# Side-chain swaps in a nanobody designed against an Acidisoma monooxygenase

The target is antibiotic biosynthesis monooxygenase from Acidisoma.

Target sequence: MISSTTILRAKPGYEGAIREALLDLAEFVQSEETETVDFRILADEQDKAIFTLLGRFTSRAALDLHLNSGVMERFLWGAKSMLDGPMTLSMGEEIFAKPATR

Starting nanobody sequence: QVQLVESGGGLVQVGGSLRLSCVVSGSDFDGALIGWYRQAPGKRREMVADIADDGEAYYAGSVKGRFTISRDNAKKTSYLQMNNVKPEDTGVYYCRLWGEDSYWGQGTQVTVSS

Predicted structure:
């Protein structure tokens, strides 16, 4: 299992637009990415401009398909004018994960 | 109140051309990304083209080379030039504005006939 964490900050006034763009991406992930086993988008509790994406993939190949998908390319193209600074991306092999309760 | 009004839809023959317009009111159009989407009967709405405030555009693969998106910031209007239309281009075309929030127009029908 490989996991990714992405943190991005919307420019002032673009928080809603970024939220909508992220939900468009999430719709594609949910319907088309069978090897993405968990995908979460967090709106930060303290700063409404900050969004965090958490992805969990069966393999490096699954992660690469996610990062290089047409919908991801489109998201990054549109988001560049709405983001305040660069995104932070971290990727790692899972060394521990607690199974979901029930 | 933000309003988006599409126009220019109608009947067009295969291989023909059609130009759609989207007029935006009640918003700061100059800083916003604007796009065109379409929905055919029984299908999900799909992105057609997007254009940034500086004129840079992004196209769906199915329309690249045939459609051209443009904008006139003075008129707060986006245009979608549809050339060499195909039957699969039939659907309701919506414009979308990303500003402080995401807004949609009511749609305009395009029907491609042979």
């Amino acid at each position: 299992m490989i996991s990714s964490t992405t943190i991005l900050r919307a420019k002032p006034g673009y928080e809603g637009a970024i939220r909508e763009a992220l939900l468009d991406l999430a719709e594609f992930v949910q319907s088309e990415e069978t090897e993405t086993v968990d995908f979460r988008i967090l709106a930060d509790e303290q700063d409404k401009a900050i969004f965090t994406l958490l992805g969990r993939f069966t393999s490096r190949a699954a992660l690469d398909l996610h990062l290089n998908s047409g919908v991801m390319e489109r998201f990054l193209w549109g988001a560049k004018s709405m983001l305040d600074g660069p995104m932070t991306l971290s990727m790692g092999e899972e060394i521990f994960a607690k199974p979901a309760t029930r | 109140q933000v309003q988006l009004v599409e126009s220019g839809g109608g009947l067009v023959q295969v291989g023909g051309s059609l130009r759609l317009s989207c007029v935006v009111s009640g918003s700061d159009f100059d800083g916003a990304l604007i796009g065109w989407y379409r929905q055919a009967p029984g299908k999900r709405r799909e992105m057609v083209a997007d254009i940034a405030d500086d004129g840079e555009a992004y196209y769906a693969g199915s329309v690249k080379g045939r459609f051209t998106i443009s904008r006139d910031n003075a008129k707060k209007t986006s245009y979608l030039q549809m050339n060499n239309v195909k039957p699969e281009d039939t659907g309701v075309y919506y414009c979308r504005l990303w500003g402080e929030d995401s807004y949609w127009g009511q749609g305009t029908q395009v029907t491609v006939s042979s």

All structures and outcomes here are a model's predictions, plausible but untested by experiment.

## Trial 1: A52W

Does the A52W variant bind more or less avidly than the starting nanobody, the initial baseline?

Prediction: Far less avidly. The binder's A52, in CDR2, only grazes target W77, and with tryptophan there the model cannot place the binder reliably. The bulky indole probably lacks room beside the target's own tryptophan. The baseline is unchanged.

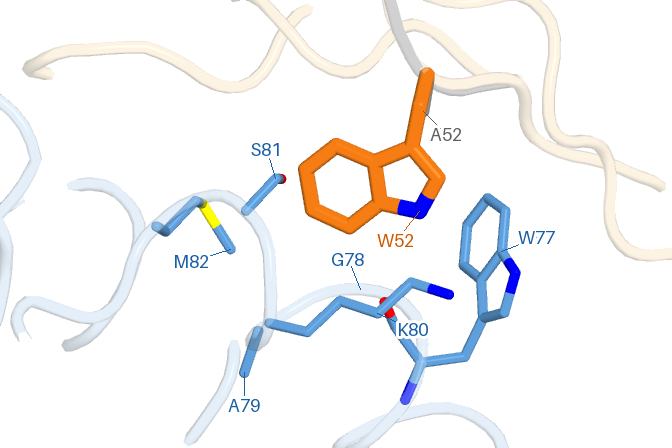
A52W overlaid on the earlier pose, with the old side chain gray, the new one orange, and target W77, G78, A79, K80, S81 and M82 blue. Dashes in these pictures mark polar contacts in a single prediction; only those that persist from model to model count as bonds in the text.

## Trial 2: G99M

Could G99M give the binder a tighter hold on the target?

Prediction: Yes, a tighter hold is expected. Like the glycine it replaces in CDR3, M99 merely brushes target Y14 and A17 and the nearby G13. The new contact is next door, a backbone-to-backbone hydrogen bond between binder E100 and target G16. Replacing a flexible glycine may steady the loop in a shape that allows this bond. G99M joins the baseline.

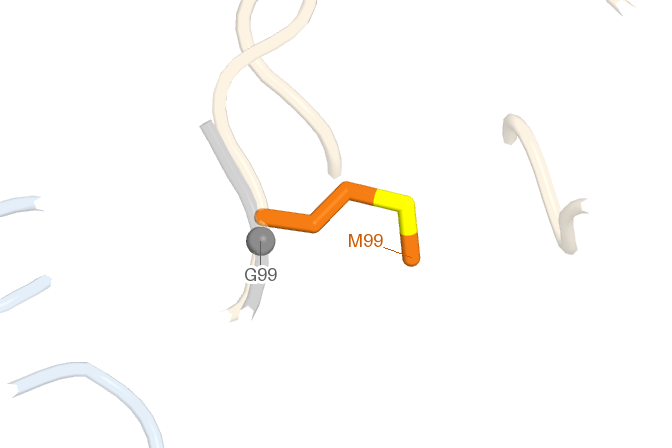
G99M, with no target residue near enough to draw.

## Trial 3: Y58K

Does Y58K improve complementarity at the interface?

Prediction: No, modelled binding worsens sharply. The binder's Y58, in CDR2, hydrogen-bonds to target E73 and lies against E73, R74 and W77. With lysine, no dependable complex emerges. A flexible chain probably cannot replace the ring's broad surface, and its positive charge may be unwelcome near target R74. The swap is dropped.

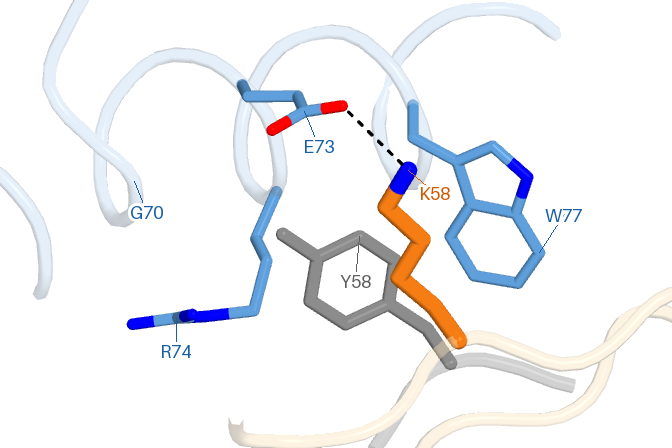
Y58K beside target G70, E73, R74 and W77.

## Trial 4: E56P, Y58I, W98F and S102N

Taken together, are E56P, Y58I, W98F and S102N positive, negative or null for affinity?

Prediction: Strongly negative, most likely. In the baseline, binder E56 touches and hydrogen-bonds to target W77 and forms a salt bridge with K80, while binder Y58 covers the same helix. Binder W98 rests on target E20 and A21, and binder S102 also meets E20.

The variant has no credible docked structure. It gives up a charge and a ring and shrinks another ring, so blame cannot be assigned to one swap. None is kept.

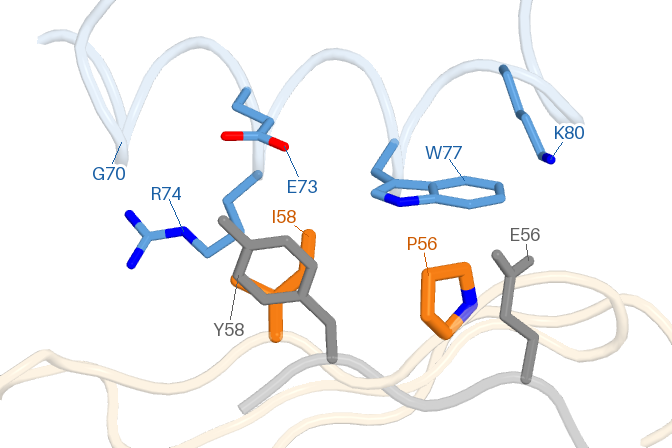
Y58I and E56P with target G70, E73, R74, W77 and K80.

## Trial 5: R96G

Is it true that R96G would impair recognition of the target?

Prediction: True, computed recognition is severely impaired. The binder's R96, in CDR3, forms salt bridges with target E20 and D24, two acids one helical turn apart. Glycine has no side chain to reach either, which plausibly explains why the binder's placement becomes uncertain. R96 stays.

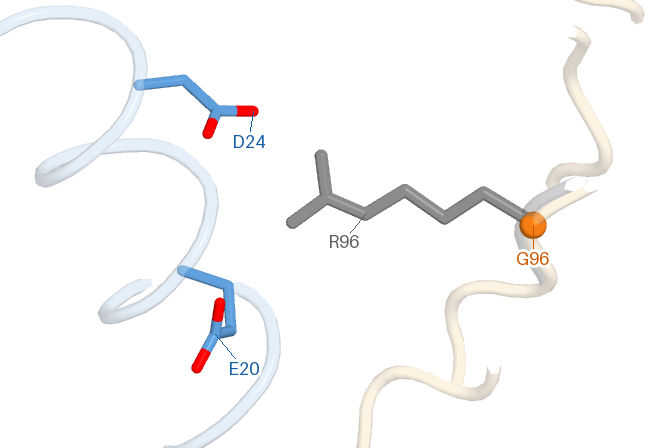
R96G superimposed on the earlier pose, with target E20 and D24.

## Trial 6: Y58R

Does Y58R make this a better or a worse binder?

Prediction: A much worse binder, by the model's estimate. The tyrosine's contacts with target E73, R74 and W77 give way to an unresolved interface. Arginine could in principle pair with E73, yet it fails as lysine does, suggesting that this patch prefers a neutral ring to a positive charge. The baseline stands.

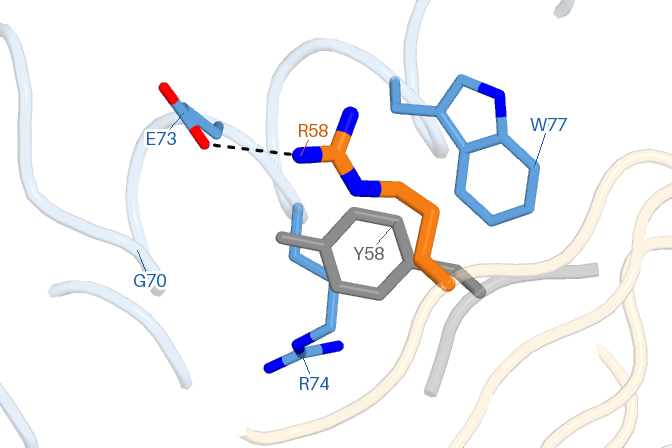
Y58R near target G70, E73, R74 and W77.

## Trial 7: L33I, I51L, Y58W and R96Y

With L33I, I51L, Y58W and R96Y, does the nanobody bind more or less avidly than the baseline?

Prediction: Much less avidly. Beforehand, binder L33 in CDR1 sits against target W77 and G78, binder I51 skims W77, and binder Y58 spans target E73, R74 and W77. Afterwards, no trustworthy arrangement is found. Losing the arginine that bridges target E20 and D24 is a likely contributor, given R96G, but the four effects are not separated. All four swaps are discarded.

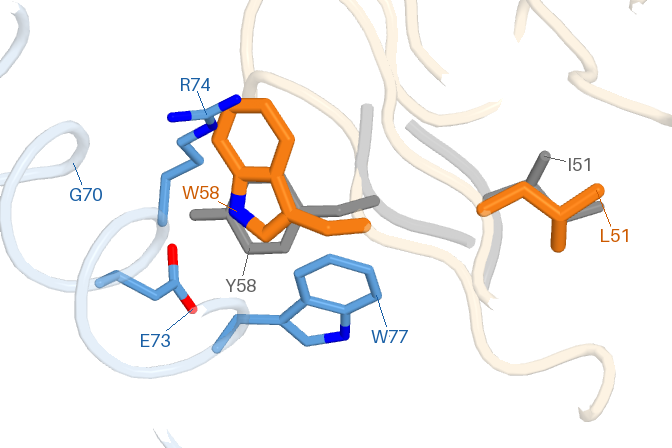
Y58W and I51L with target G70, E73, R74 and W77.

## Trial 8: L33V

Could L33V tighten the binder's hold on the target?

Prediction: No, a far looser hold is expected. The binder's leucine reaches target W77 and G78, whereas the valine variant does not dock convincingly. Valine is also hydrophobic but has one carbon fewer. Since G78 offers no side chain to meet it halfway, valine may simply fall short of the helix. The swap is not kept.

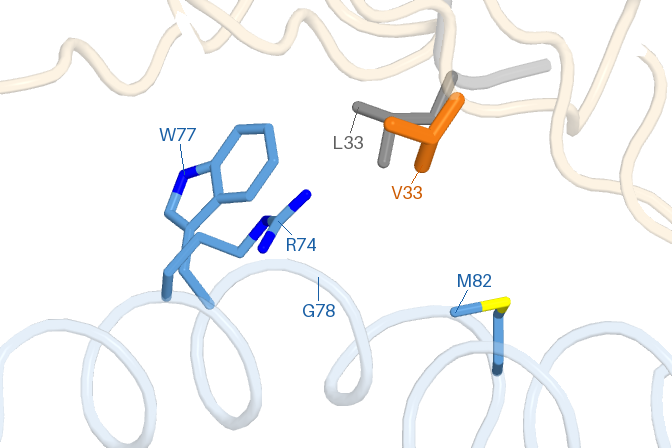
L33V facing target R74, W77, G78 and M82.

## Trial 9: R96H

Does R96H make the two surfaces more complementary?

Prediction: No, computed binding worsens greatly. The baseline's salt bridges to target E20 and D24 have no clear successor, because the variant cannot be positioned with confidence. Histidine is shorter than arginine and mostly uncharged at neutral pH, so polarity alone seems insufficient for these acids. The baseline retains R96.

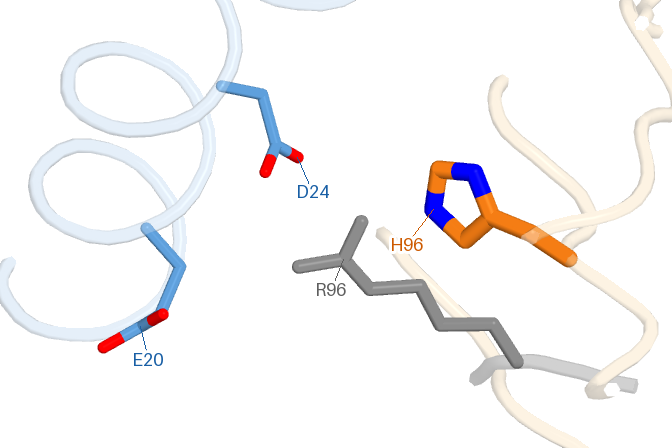
R96H opposite target E20 and D24.

## Trial 10: W98K

How does W98K rate for affinity: positive, negative or null?

Prediction: Most likely negative, and by a wide margin. The binder's W98 lies on target E20 and A21, and lysine leaves the model without a reliable complex. A positive charge near E20 might look attractive, but this position apparently needs a wide, largely nonpolar face to cover the helix. W98 remains.

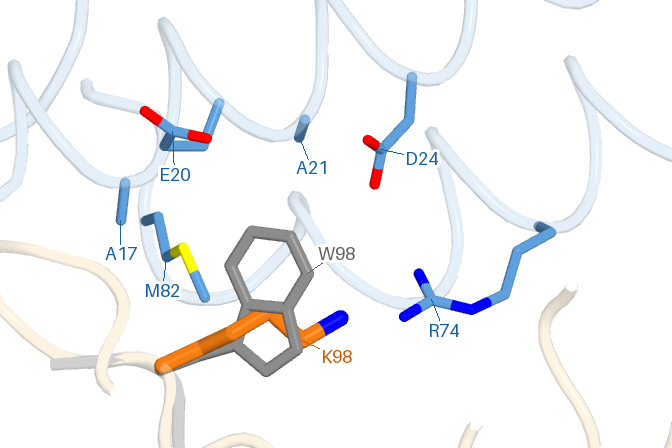
W98K overlaid on the earlier pose, with target A17, E20, A21, D24, R74 and M82.

## Trial 11: Y58G

Y58G would impair recognition of the target: true or false?

Prediction: True, recognition is expected to suffer badly. Glycine removes both the hydrogen bond to target E73 and the packing across E73, R74 and W77, and no firm binding mode remains. Since glycine adds no charge, repulsion is probably not the whole explanation for Y58K and Y58R. All three lack the ring. The baseline is unchanged.

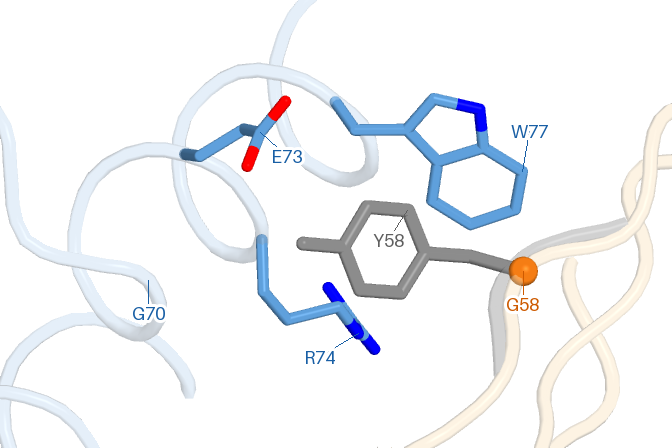
Y58G placed on the earlier pose, with target G70, E73, R74 and W77.

## Trial 12: D50F, A57D, R96I and D101Q

Do D50F, A57D, R96I and D101Q together yield a better or a worse binder?

Prediction: A far worse binder. In the baseline, binder D50 forms a salt bridge with target R74 and nestles against R74 and W77, while binder A57 just reaches W77. Binder D101 sits near the like charge of target E20.

D101Q could ease that repulsion, but the set also removes the salt-bridging side chains of binder D50 and R96. That loss may be why no convincing complex forms, though the individual effects are unknown. The set is dropped.

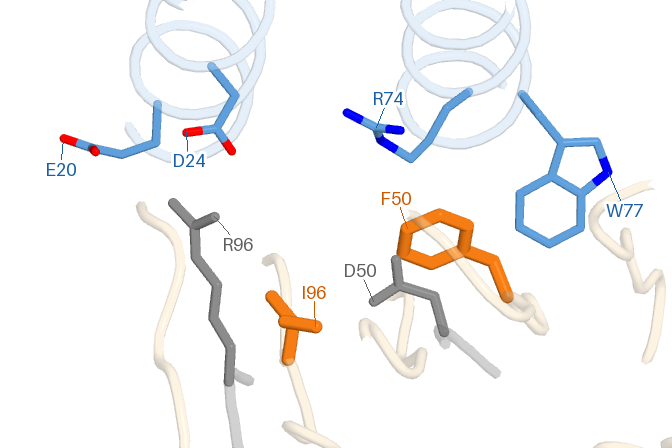
D50F and R96I with target E20, D24, R74 and W77.

## Trial 13: L33Y, Y58F, R96V and D101L

Is binding more or less avid with L33Y, Y58F, R96V and D101L?

Prediction: Far less avid, with no reliable fit in the model. The swaps put a bulkier residue by target W77 and G78, remove the hydroxyl that bonds to target E73, delete the bridges to target E20 and D24, and take away a negative charge near E20. Earlier trials make R96V a suspect, but a failed group says little about each member. The baseline stays as it is.

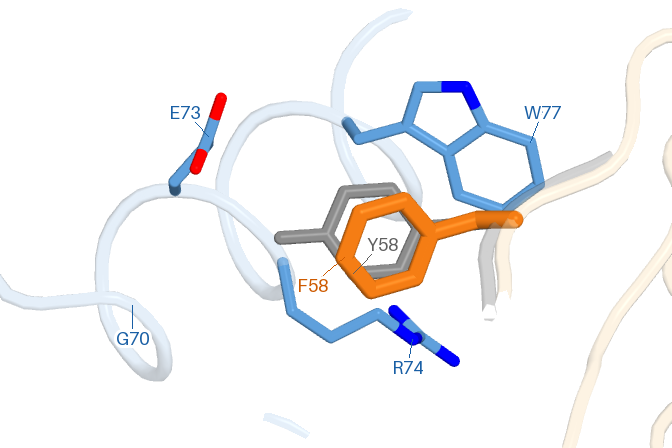
Y58F in the variant overlaid on the earlier pose, with target G70, E73, R74 and W77.

## Trial 14: Y58F

Could Y58F alone give the binder a tighter hold?

Prediction: Yes, the modelled hold is tighter. Binder F58 still lies against target E73, R74 and W77, although the hydrogen bond to E73 is gone and binder D50 loses its packing against target R74. The ring evidently matters more than the hydroxyl, but the contacts do not explain the gain itself.

This also shows that Y58F alone does not account for the previous trial's outcome. It joins G99M in the baseline.

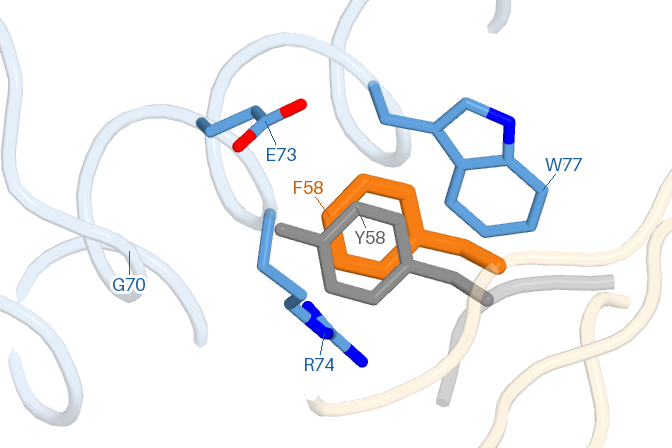
Y58F against target G70, E73, R74 and W77.

## Trial 15: L33I, A57I, M99A and E100N

Do L33I, A57I, M99A and E100N improve complementarity with the target?

Prediction: Yes, computed binding improves. Binder I33 keeps leucine's contacts with target W77 and G78 but loses one with M82. Binder I57 still only grazes target W77, and binder A99 brushes target Y14 and A17 as methionine does. Binder N100 retains the backbone hydrogen bond to target A17 and loses the one to G16, against which binder D101 now rests.

Removing an acid near the target's acidic helix may help, but no single swap can claim the gain. Methionine at binder position 99 does appear dispensable. All four swaps enter the baseline.

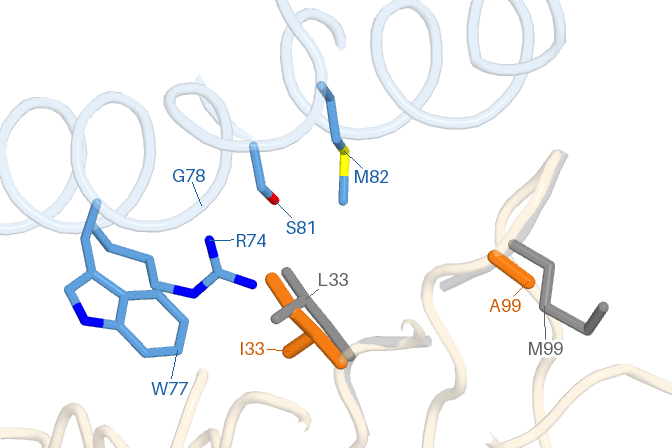
L33I and M99A with target R74, W77, G78, S81 and M82.

## Trial 16: D50N, A52D, F58Y and W98F

Is the combination of D50N, A52D, F58Y and W98F positive, negative or null for affinity?

Prediction: Heavily negative, most likely. D50N neutralizes the salt-bridge partner of target R74, and A52D puts a charge where alanine now sits against target W77. F58Y restores the hydroxyl near target E73, and W98F shrinks the ring covering target E20, A21 and M82. Any of these could contribute to the loss of a well-defined complex. None is carried forward.

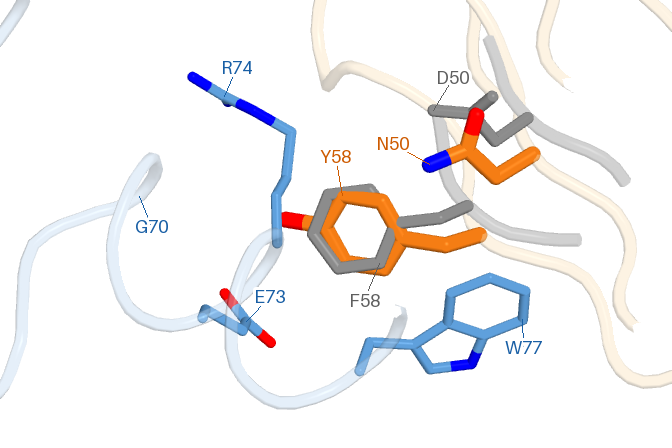
F58Y and D50N with target G70, E73, R74 and W77.

## Trial 17: I51W

Is it true that I51W would impair recognition?

Prediction: True, modelled recognition is impaired, though less drastically than in the previous trial. Either side chain at binder position 51 makes only glancing contact with target W77. Elsewhere, binder I33 loses touch with target G78, and the binder's framework residue R44 shifts its packing from target S31 to F28. The larger residue may act indirectly by nudging the binder's seating. I51 stays.

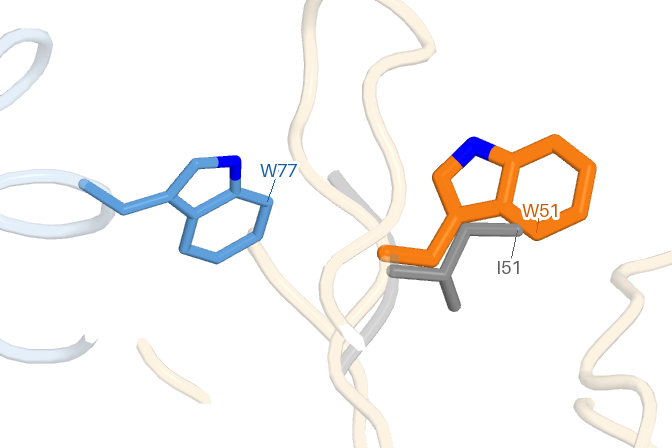
I51W beside target W77.

## The resulting design

The best design is the baseline from trial 15, predicted to be a far better binder than the start. It carries L33I, A57I, Y58F, G99A (by way of methionine) and E100N, and its interface is modelled with confidence.

Final sequence: QVQLVESGGGLVQVGGSLRLSCVVSGSDFDGAIIGWYRQAPGKRREMVADIADDGEIFYAGSVKGRFTISRDNAKKTSYLQMNNVKPEDTGVYYCRLWANDSYWGQGTQVTVSS

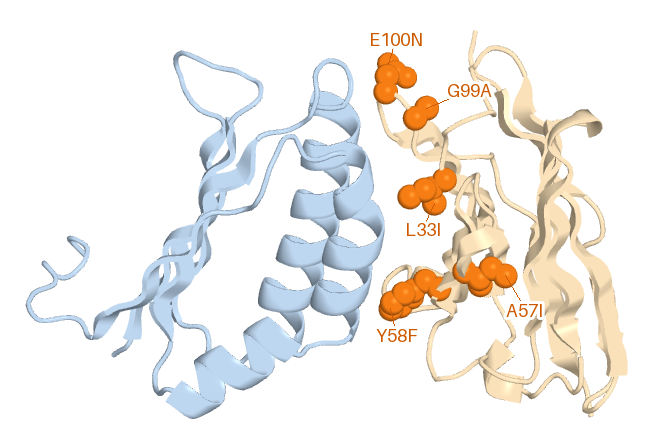
The whole final complex, with the target pale blue, the binder pale orange, and side chains that differ from the start as orange spheres.

## What this target wants from a binder

Around target W77, the predictions favor closely sized nonpolar side chains on the binder: phenylalanine at 58, isoleucine or leucine at 33, and a small alanine at 52. Binder D50 and E56 add salt bridges to target R74 and K80, though neither is tested alone.

On the target's acidic helix, they favor binder R96 for its long, charged reach to target E20 and D24, and binder W98 for its broad ring. A residue other than glycine at binder position 99 may help the neighboring backbone bond to this helix. In the binder's framework, R44 meets target E27, S31 and E32, and M47 meets target R74, but neither is varied.

The predictions argue against removing the ring at binder position 58 or 98, replacing R96, shortening 33 to valine, or putting tryptophan at 51 or 52. Even beside a target acid, a positive charge is expected to be a poor substitute for a well-seated ring.